Target, NinG recombination protein: MFTMKIVDSDAFLSMSAGAQCAYFHLCMRSDNDGYLRNWKRIFQIISITKKDIFELIENGYLKKTTNGIYKLPLFKETTGYGERERERHTKEYREWRKKVLERDKYICQMCGSPNSNIVHHKIRFRDCYDNENIAYDVSNGICLCKRCHKMVHGGGNYING

Starting design, an 82-residue minibinder: NSEEEFIRFLTEFFYDDYPEEYEKFKRVIGGDLARAKAGFLFIIRKMGYTEEAAEVYMEDDEEFREFLEKFARVMERVEEEQ

Co-folded model of the target and the binder:
């Protein structure tokens, strides 16, 4: 997988346009562990030149392993670990939401409307610097009805806990 | 193209800075593959490139011979311009 830190670097930008283009293709076509097991076909499909490969290897963006398979040394696996992390966040969010609604008895804490089911972050998740211990603390949530939730977002004001 | 420009860059540096090794390379470039590989690696190292990157050109003998034919043609052009 490529990132802005990689593609915005002086080393990357100093390569020819062909080598830069090839890198994006290789990232999108690699196995989920960064290996290019089908590299012969991939290289043919994208018409990579030996000069492109030379530049990529020279600058550390591509490596041929001793088994003759190419790999992307800077590839960060996101499918296995990232999926588990997203699943954990989803589960934790659902548990947090349930706790907040049960605490507030599904009653809007601004206007008292019954059967309210929106859980609002008192401190927005991004303002917690993605700290799950703060963002998913029950004290950081409040039950609102749809109208009051819209009012809080429309006005931009926080609701004090 | 990017490959021809690369060969020209190598050739000009080789010709200017290592004329004796350049002449040795010229004598072997169309013949013995092992000596041609040694000459190519010589200039690759002097330019500060890695042998790992250079191996992409040398690992398949038929493809390396084709590359050397291009190299030889660029060498002729550079010499004619001198």
């Amino acid at each position: 997988m490529f990132t802005m830190k990689i593609v915005d670097s002086d080393a990357f930008l100093s390569m020819s346009a062909g080598a830069q283009c090839a890198y994006f293709h290789l990232c999108m076509r690699s196995d989920n562990d960064g290996y290019l097991r089908n590299w012969k076909r991939i290289f043919q499909i994208i018409s990579i030149t030996k000069k492109d490969i030379f530049e990529l290897i020279e600058n550390g963006y591509l490596k041929k392993t001793t088994n003759g398979i190419y790999k992307l040394p800077l590839f960060k696996e996101t499918t296995g670990y990232g999926e588990r992390e997203r699943e954990r966040h989803t589960k934790e969010y659902r548990e947090w939401r349930k706790k907040v609604l049960e605490r507030d008895k599904y009653i809007c804490q601004m206007c008292g409307s019954p059967n309210s089911n929106i859980v609002h972050h008192k401190i927005r998740f991004r303002d917690c610097y993605d700290n799950e211990n703060i963002a998913y603390d029950v004290s950081n949530g409040i039950c609102l009805c749809k109208r009051c939730h819209k009012m809080v977002h429309g006005g931009g004001n926080y609701i004090n806990g | 193209n990017s490959e021809e420009e690369f060969i020209r860059f190598l050739t000009e540096f080789f010709y200017d800075d290592y004329p004796e090794e350049y002449e040795k390379f010229k004598r072997v470039i169309g013949g013995d593959l092992a000596r041609a590989k040694a000459g190519f690696l010589f200039i690759i190292r002097k330019m500060g490139y890695t042998e790992e990157a250079a191996e992409v050109y040398m690992e398949d003998d038929e493809e390396f011979r084709e590359f050397l034919e291009k190299f030889a043609r660029v060498m002729e052009r550079v010499e004619e311009e001198q």

The site centers on a target helix bearing Lys50, Lys51, Ile53, Phe54, Ile57 and Glu58, with Lys63 and Lys64 on a nearby strand. The binder meets it mainly through its fourth helix and the preceding loop. All structures and effects on binding here are computed, not measured. Each mutant is made from, and compared with, the working design, initially the starting sequence.

What does V56K/Y57E do to binding?

Prediction: Affinity is much lower, and the mutant has no reliable pose. The binder's Val56 originally packs against target Ile53 and Phe54, while its Tyr57 lies against target Lys50 and Phe54 and hydrogen-bonds to the Lys51 backbone. Two charges probably suit this largely nonpolar patch poorly.

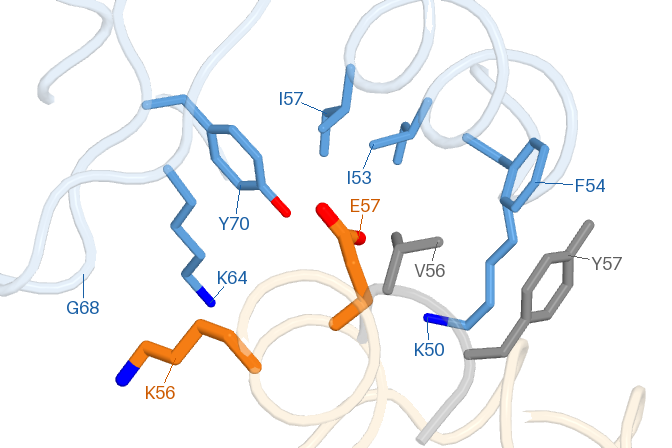
V56K/Y57E overlaid on the earlier pose near target Lys50, Ile53 and Phe54, with old side chains gray, new ones orange and target residues blue. In every panel, a dashed line is a polar contact in that particular model; a bond that most other predictions lack is treated as absent in the text.

How does A53R/V56N fare?

Prediction: It binds far more weakly in the model, which cannot place it with confidence. Binder Ala53 nestles against target Phe54, Ile57 and Glu58. Arginine could in principle pair with that glutamate but may not fit, and asparagine makes the neighboring Val56 contact polar.

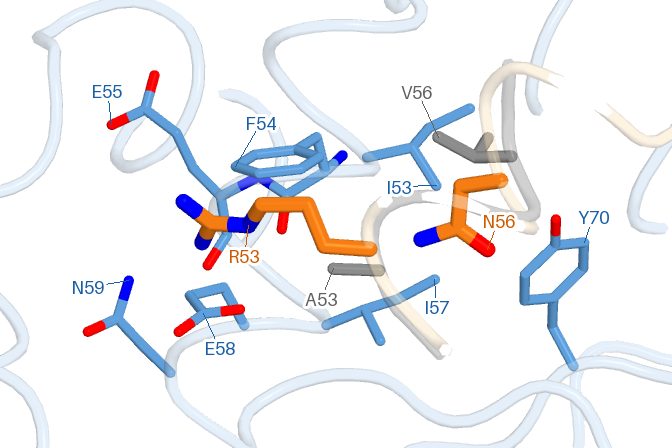
A53R/V56N overlaid on the earlier pose beside target Phe54, Ile57 and Glu58.

What follows from F6D/V56Q?

Prediction: Binding is expected to weaken sharply, with no dependable pose. Phe6, on the binder's first helix, rests against target Lys51 and Phe54. Both mutations replace nonpolar neighbors of Phe54 with polar groups, which may leave its ring poorly covered.

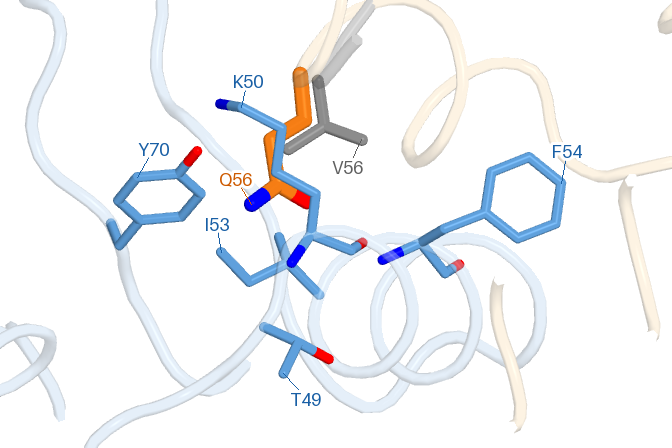
V56Q overlaid on the earlier pose near target Lys50, Ile53 and Phe54.

How does I44V/V56I compare?

Prediction: Affinity is lower. Ile44, on the binder's third helix, touches target Phe54, but the shorter valine makes no steady contact. Binder Ile56 keeps the backbone hydrogen bond to target Lys50 and packs against Lys50, Ile53 and Ile57, though not Phe54. Lost packing around that ring may explain the decline.

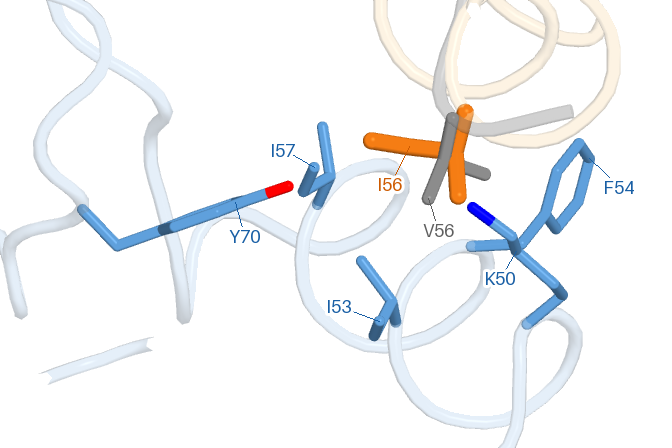
V56I among target Lys50, Ile53, Phe54 and Ile57.

What is the effect of E3Q/A53I?

Prediction: The pair greatly weakens modelled binding and leaves the pose uncertain. Binder Glu3 only grazes target Lys50 and Lys51. Crowding at the closely packed Ala53 position seems the likelier cause, although the mutations are not tested separately.

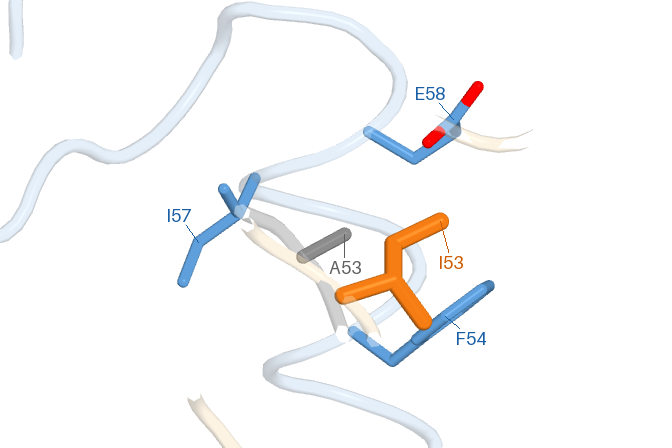
A53I overlaid on the earlier pose against target Phe54, Ile57 and Glu58.

What happens with F6N/V56L?

Prediction: Computed affinity falls steeply, and no convincing pose emerges. Asparagine removes the binder's aromatic contact with target Lys51 and Phe54. Leucine keeps position 56 hydrophobic, but its different shape may fit less well against target Ile53 and Phe54.

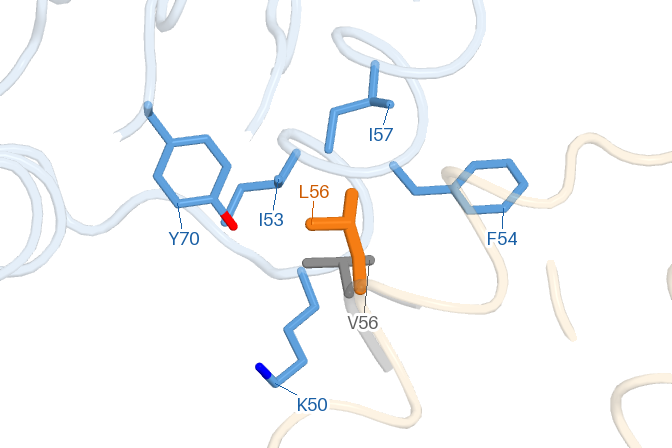
V56L overlaid on the earlier pose near target Ile53, Phe54 and Ile57.

How does Y49I/A53P affect binding?

Prediction: The mutant is expected to bind much more weakly, its placement unresolved. Tyr49, in the binder's loop, lies against target Phe54 and Glu58, and isoleucine lacks its flat ring. Proline at 53 may also distort the binder helix that faces those residues.

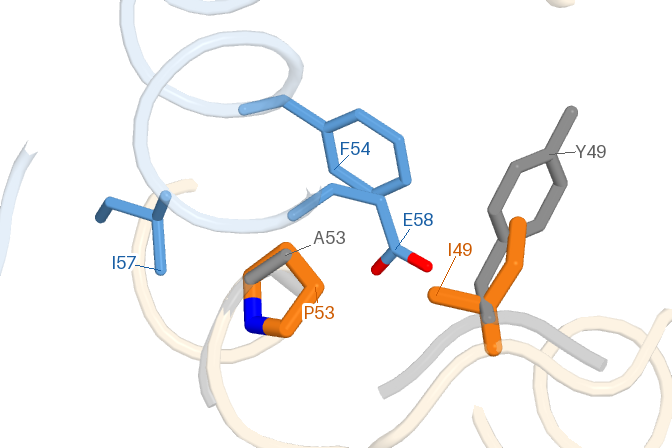
Y49I/A53P overlaid on the earlier pose by target Phe54, Ile57 and Glu58.

What about T50Y/A53D?

Prediction: Affinity is far lower, without a trustworthy pose. Binder Thr50 hydrogen-bonds to target Glu58 through both backbone and side chain, an arrangement tyrosine is unlikely to reproduce. Aspartate at 53 would also bring a negative charge beside that glutamate.

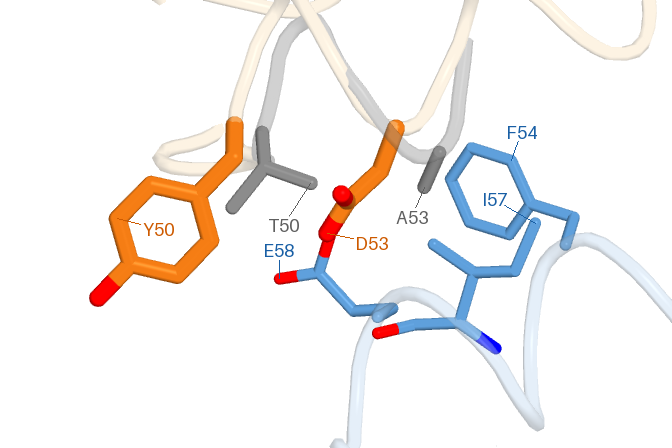
T50Y/A53D overlaid on the earlier pose near target Phe54, Ile57 and Glu58.

What does G48Q/V56I do?

Prediction: It weakens modelled binding greatly. The binder's loop position 48 just brushes target Glu58 before and after. Binder Ile56 retains the backbone hydrogen bond to target Lys50 and packs against Lys50, Ile53 and Phe54. These contacts do not explain the drop; perhaps the loop needs glycine's flexibility.

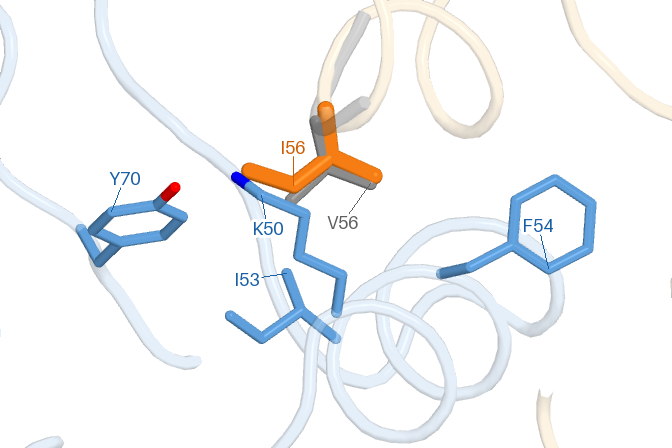
V56I beside target Lys50, Ile53 and Phe54.

How does Y49V/T50H perform?

Prediction: Much weaker binding is expected, and the pose is doubtful. The binder loop gives up both the tyrosine ring against target Phe54 and the threonine hydroxyl bonded to target Glu58. Valine probably covers less surface, and histidine offers a different hydrogen-bond geometry.

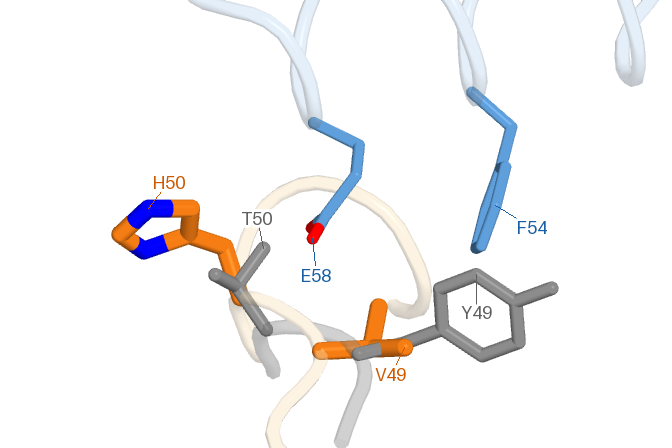
Y49V/T50H near target Phe54 and Glu58.

What results from S2P/E52L?

Prediction: Affinity drops a long way, and the model settles on no pose. Binder Ser2 makes only glancing contact with target Ser16, Lys51 and Glu55. Binder Glu52 packs against target Ile57 and forms a salt bridge with Lys63. Leucine cannot make that bridge, a plausible source of the loss.

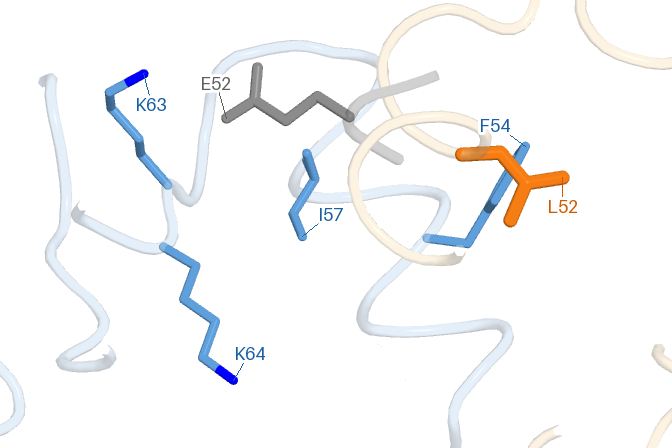
E52L overlaid on the earlier pose near target Ile57, Lys63 and Lys64.

Does E59D/E63R change the picture?

Prediction: This mutant is computed to bind far more weakly, with no secure placement. Binder Glu59 forms a salt bridge with target Lys64, as does Glu63, on the binder's fifth helix, with target Lys50. Aspartate may fall short of the first lysine, while arginine would likely repel the second.

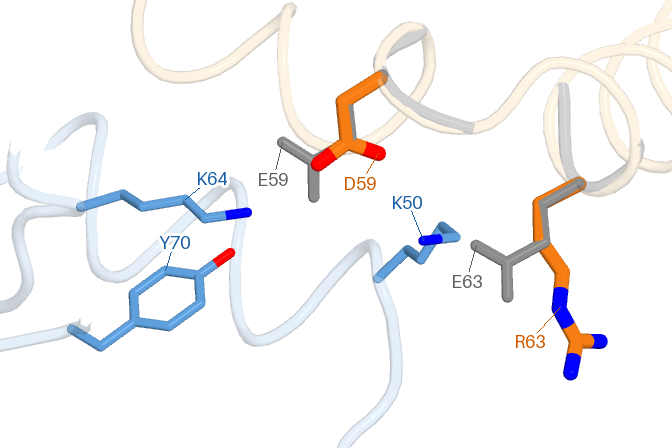
E59D/E63R overlaid on the earlier pose beside target Lys50 and Lys64.

How does T50L/E52D turn out?

Prediction: Expected affinity is much lower, and the pose is unreliable. Leucine has no hydroxyl to offer target Glu58. Aspartate preserves the binder's charge at 52, but may be too short to lie along target Ile57 and reach Lys63.

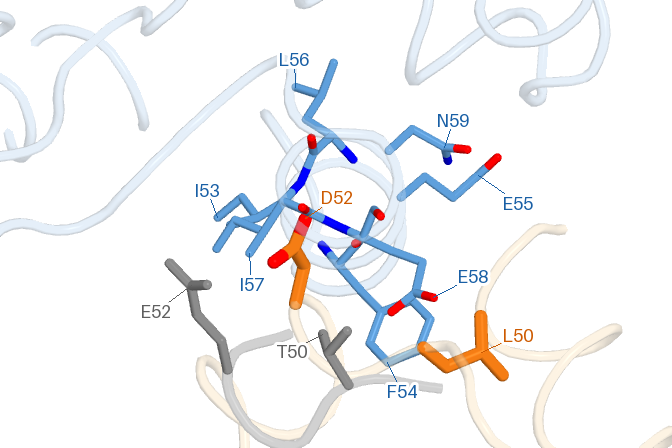
T50L/E52D overlaid on the earlier pose near target Phe54, Ile57 and Glu58.

What comes of E3R/A53K?

Prediction: Binding weakens greatly in the model, which finds no clear pose. Arginine at binder position 3 brings positive charge near target Lys50 and Lys51. Lysine at 53, despite the nearby target Glu58, probably needs more room than alanine's niche allows.

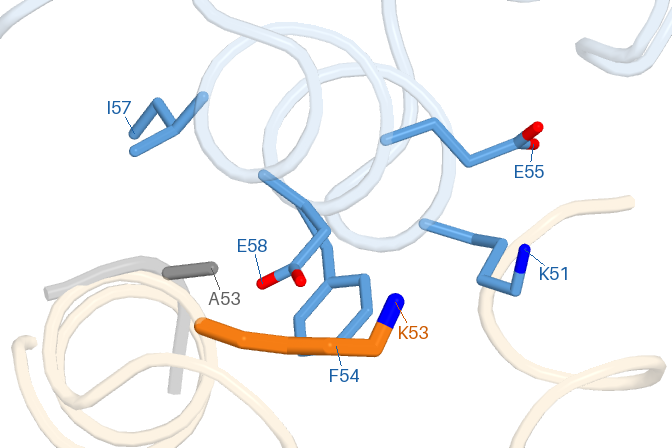
A53K overlaid on the earlier pose by target Phe54, Ile57 and Glu58.

What does Y18H/R35G do?

Prediction: The mutant is expected to bind more tightly and becomes the working design. Neither binder position, 18 in a loop or 35 in the third helix, touches the target steadily before or after. Their contacts cannot explain the gain, which may be indirect.

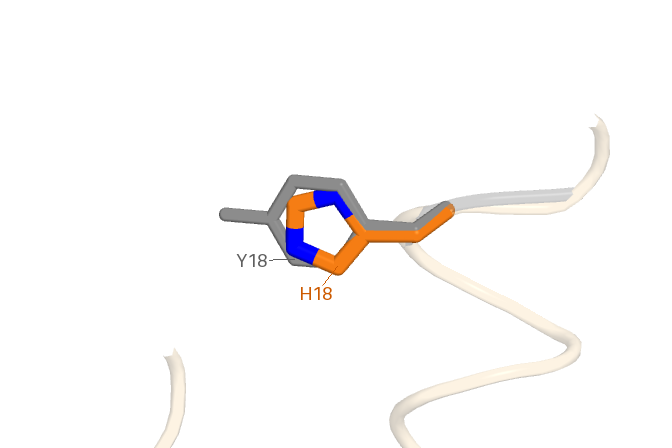
Y18H with the old binder overlaid on the new pose, and no target residue close enough to draw.

How does E3K/Y49W fare?

Prediction: Affinity is far below the working design's, and the pose is uncertain. In that design, binder Tyr49 packs against target Phe54, Glu58, Gly155 and Asn157 and hydrogen-bonds to the Gly155 backbone. Tryptophan is bulkier and lacks the hydroxyl, while binder Lys3 may be repelled by target Lys50 and Lys51.

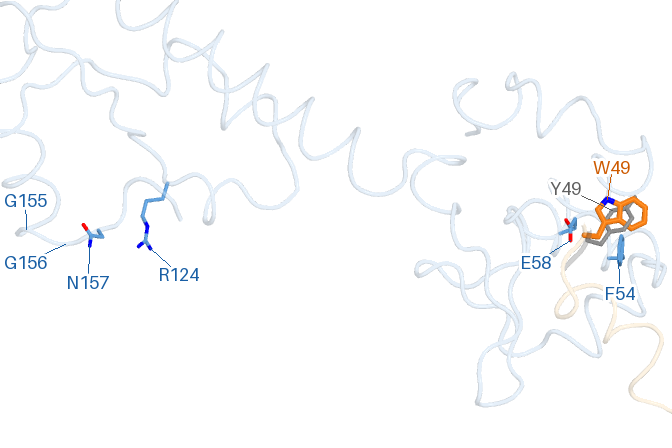
Y49W near target Phe54, Glu58, Gly155 and Asn157.

What is the effect of Y49F/A53L?

Prediction: Modelled binding is much weaker, with no well-defined pose. Phenylalanine keeps the binder's ring at 49 but loses the hydroxyl that can bond to target Gly155. Leucine at 53 may crowd target Phe54, Ile57 and Glu58, so the hydroxyl's own worth remains unknown.

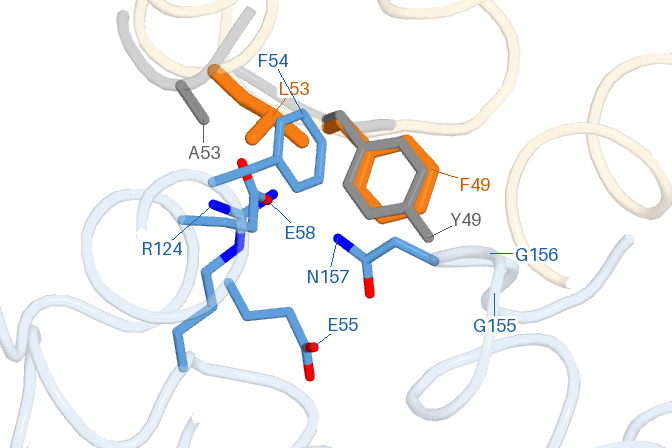
Y49F/A53L overlaid on the earlier pose near target Phe54, Glu58 and Gly155.

What happens with E3D/M47K?

Prediction: The pair is expected to strengthen binding and is carried forward. Binder Glu3 grazes target Lys50 and Lys51, and Met47, on the binder's third helix, grazes target Asn157; neither replacement makes steady contact. Binder Val56 gains packing against target Phe54 relative to the working design. A subtle reseating may be responsible, but neither mutation can be credited alone.

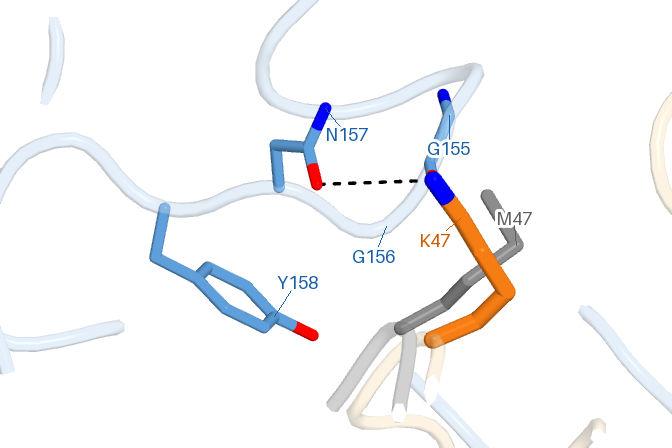
M47K near target Gly155, Gly156, Asn157 and Tyr158.

The best design overall carries E3D/Y18H/R35G/M47K. It has a confidently modelled interface, and its predicted affinity is much higher than the starting design's.

Final sequence: NSDEEFIRFLTEFFYDDHPEEYEKFKRVIGGDLAGAKAGFLFIIRKKGYTEEAAEVYMEDDEEFREFLEKFARVMERVEEEQ

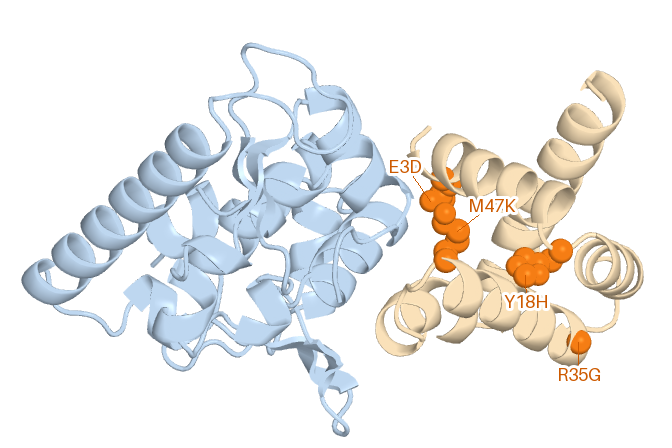
The final complex, with the target pale blue, the binder pale orange and side chains that differ from the start shown as orange spheres.

The predictions favor a binder that surrounds target Phe54 with closely fitted, largely nonpolar side chains: aromatics at 6, 49 and 57, isoleucine at 44, a small alanine at 53 and valine at 56. They also favor keeping the polar rim, where binder Thr50 hydrogen-bonds to target Glu58, and binder Glu52, Glu59 and Glu63 pair with target Lys63, Lys64 and Lys50, respectively. Backbone hydrogen bonds anchor binder Val56 and Tyr57 at target Lys50 and Lys51.

The changes to avoid appear to be bulk, charge or proline at 53, polar or larger residues at 56, replacement of the aromatics or Thr50, and shortened, neutralized or reversed charges at the salt bridges. Because every mutant carries two mutations, these preferences are inferences. Both predicted gains come from positions with little or no target contact, so the predictions favor preserving the central contacts and varying the residues outside them.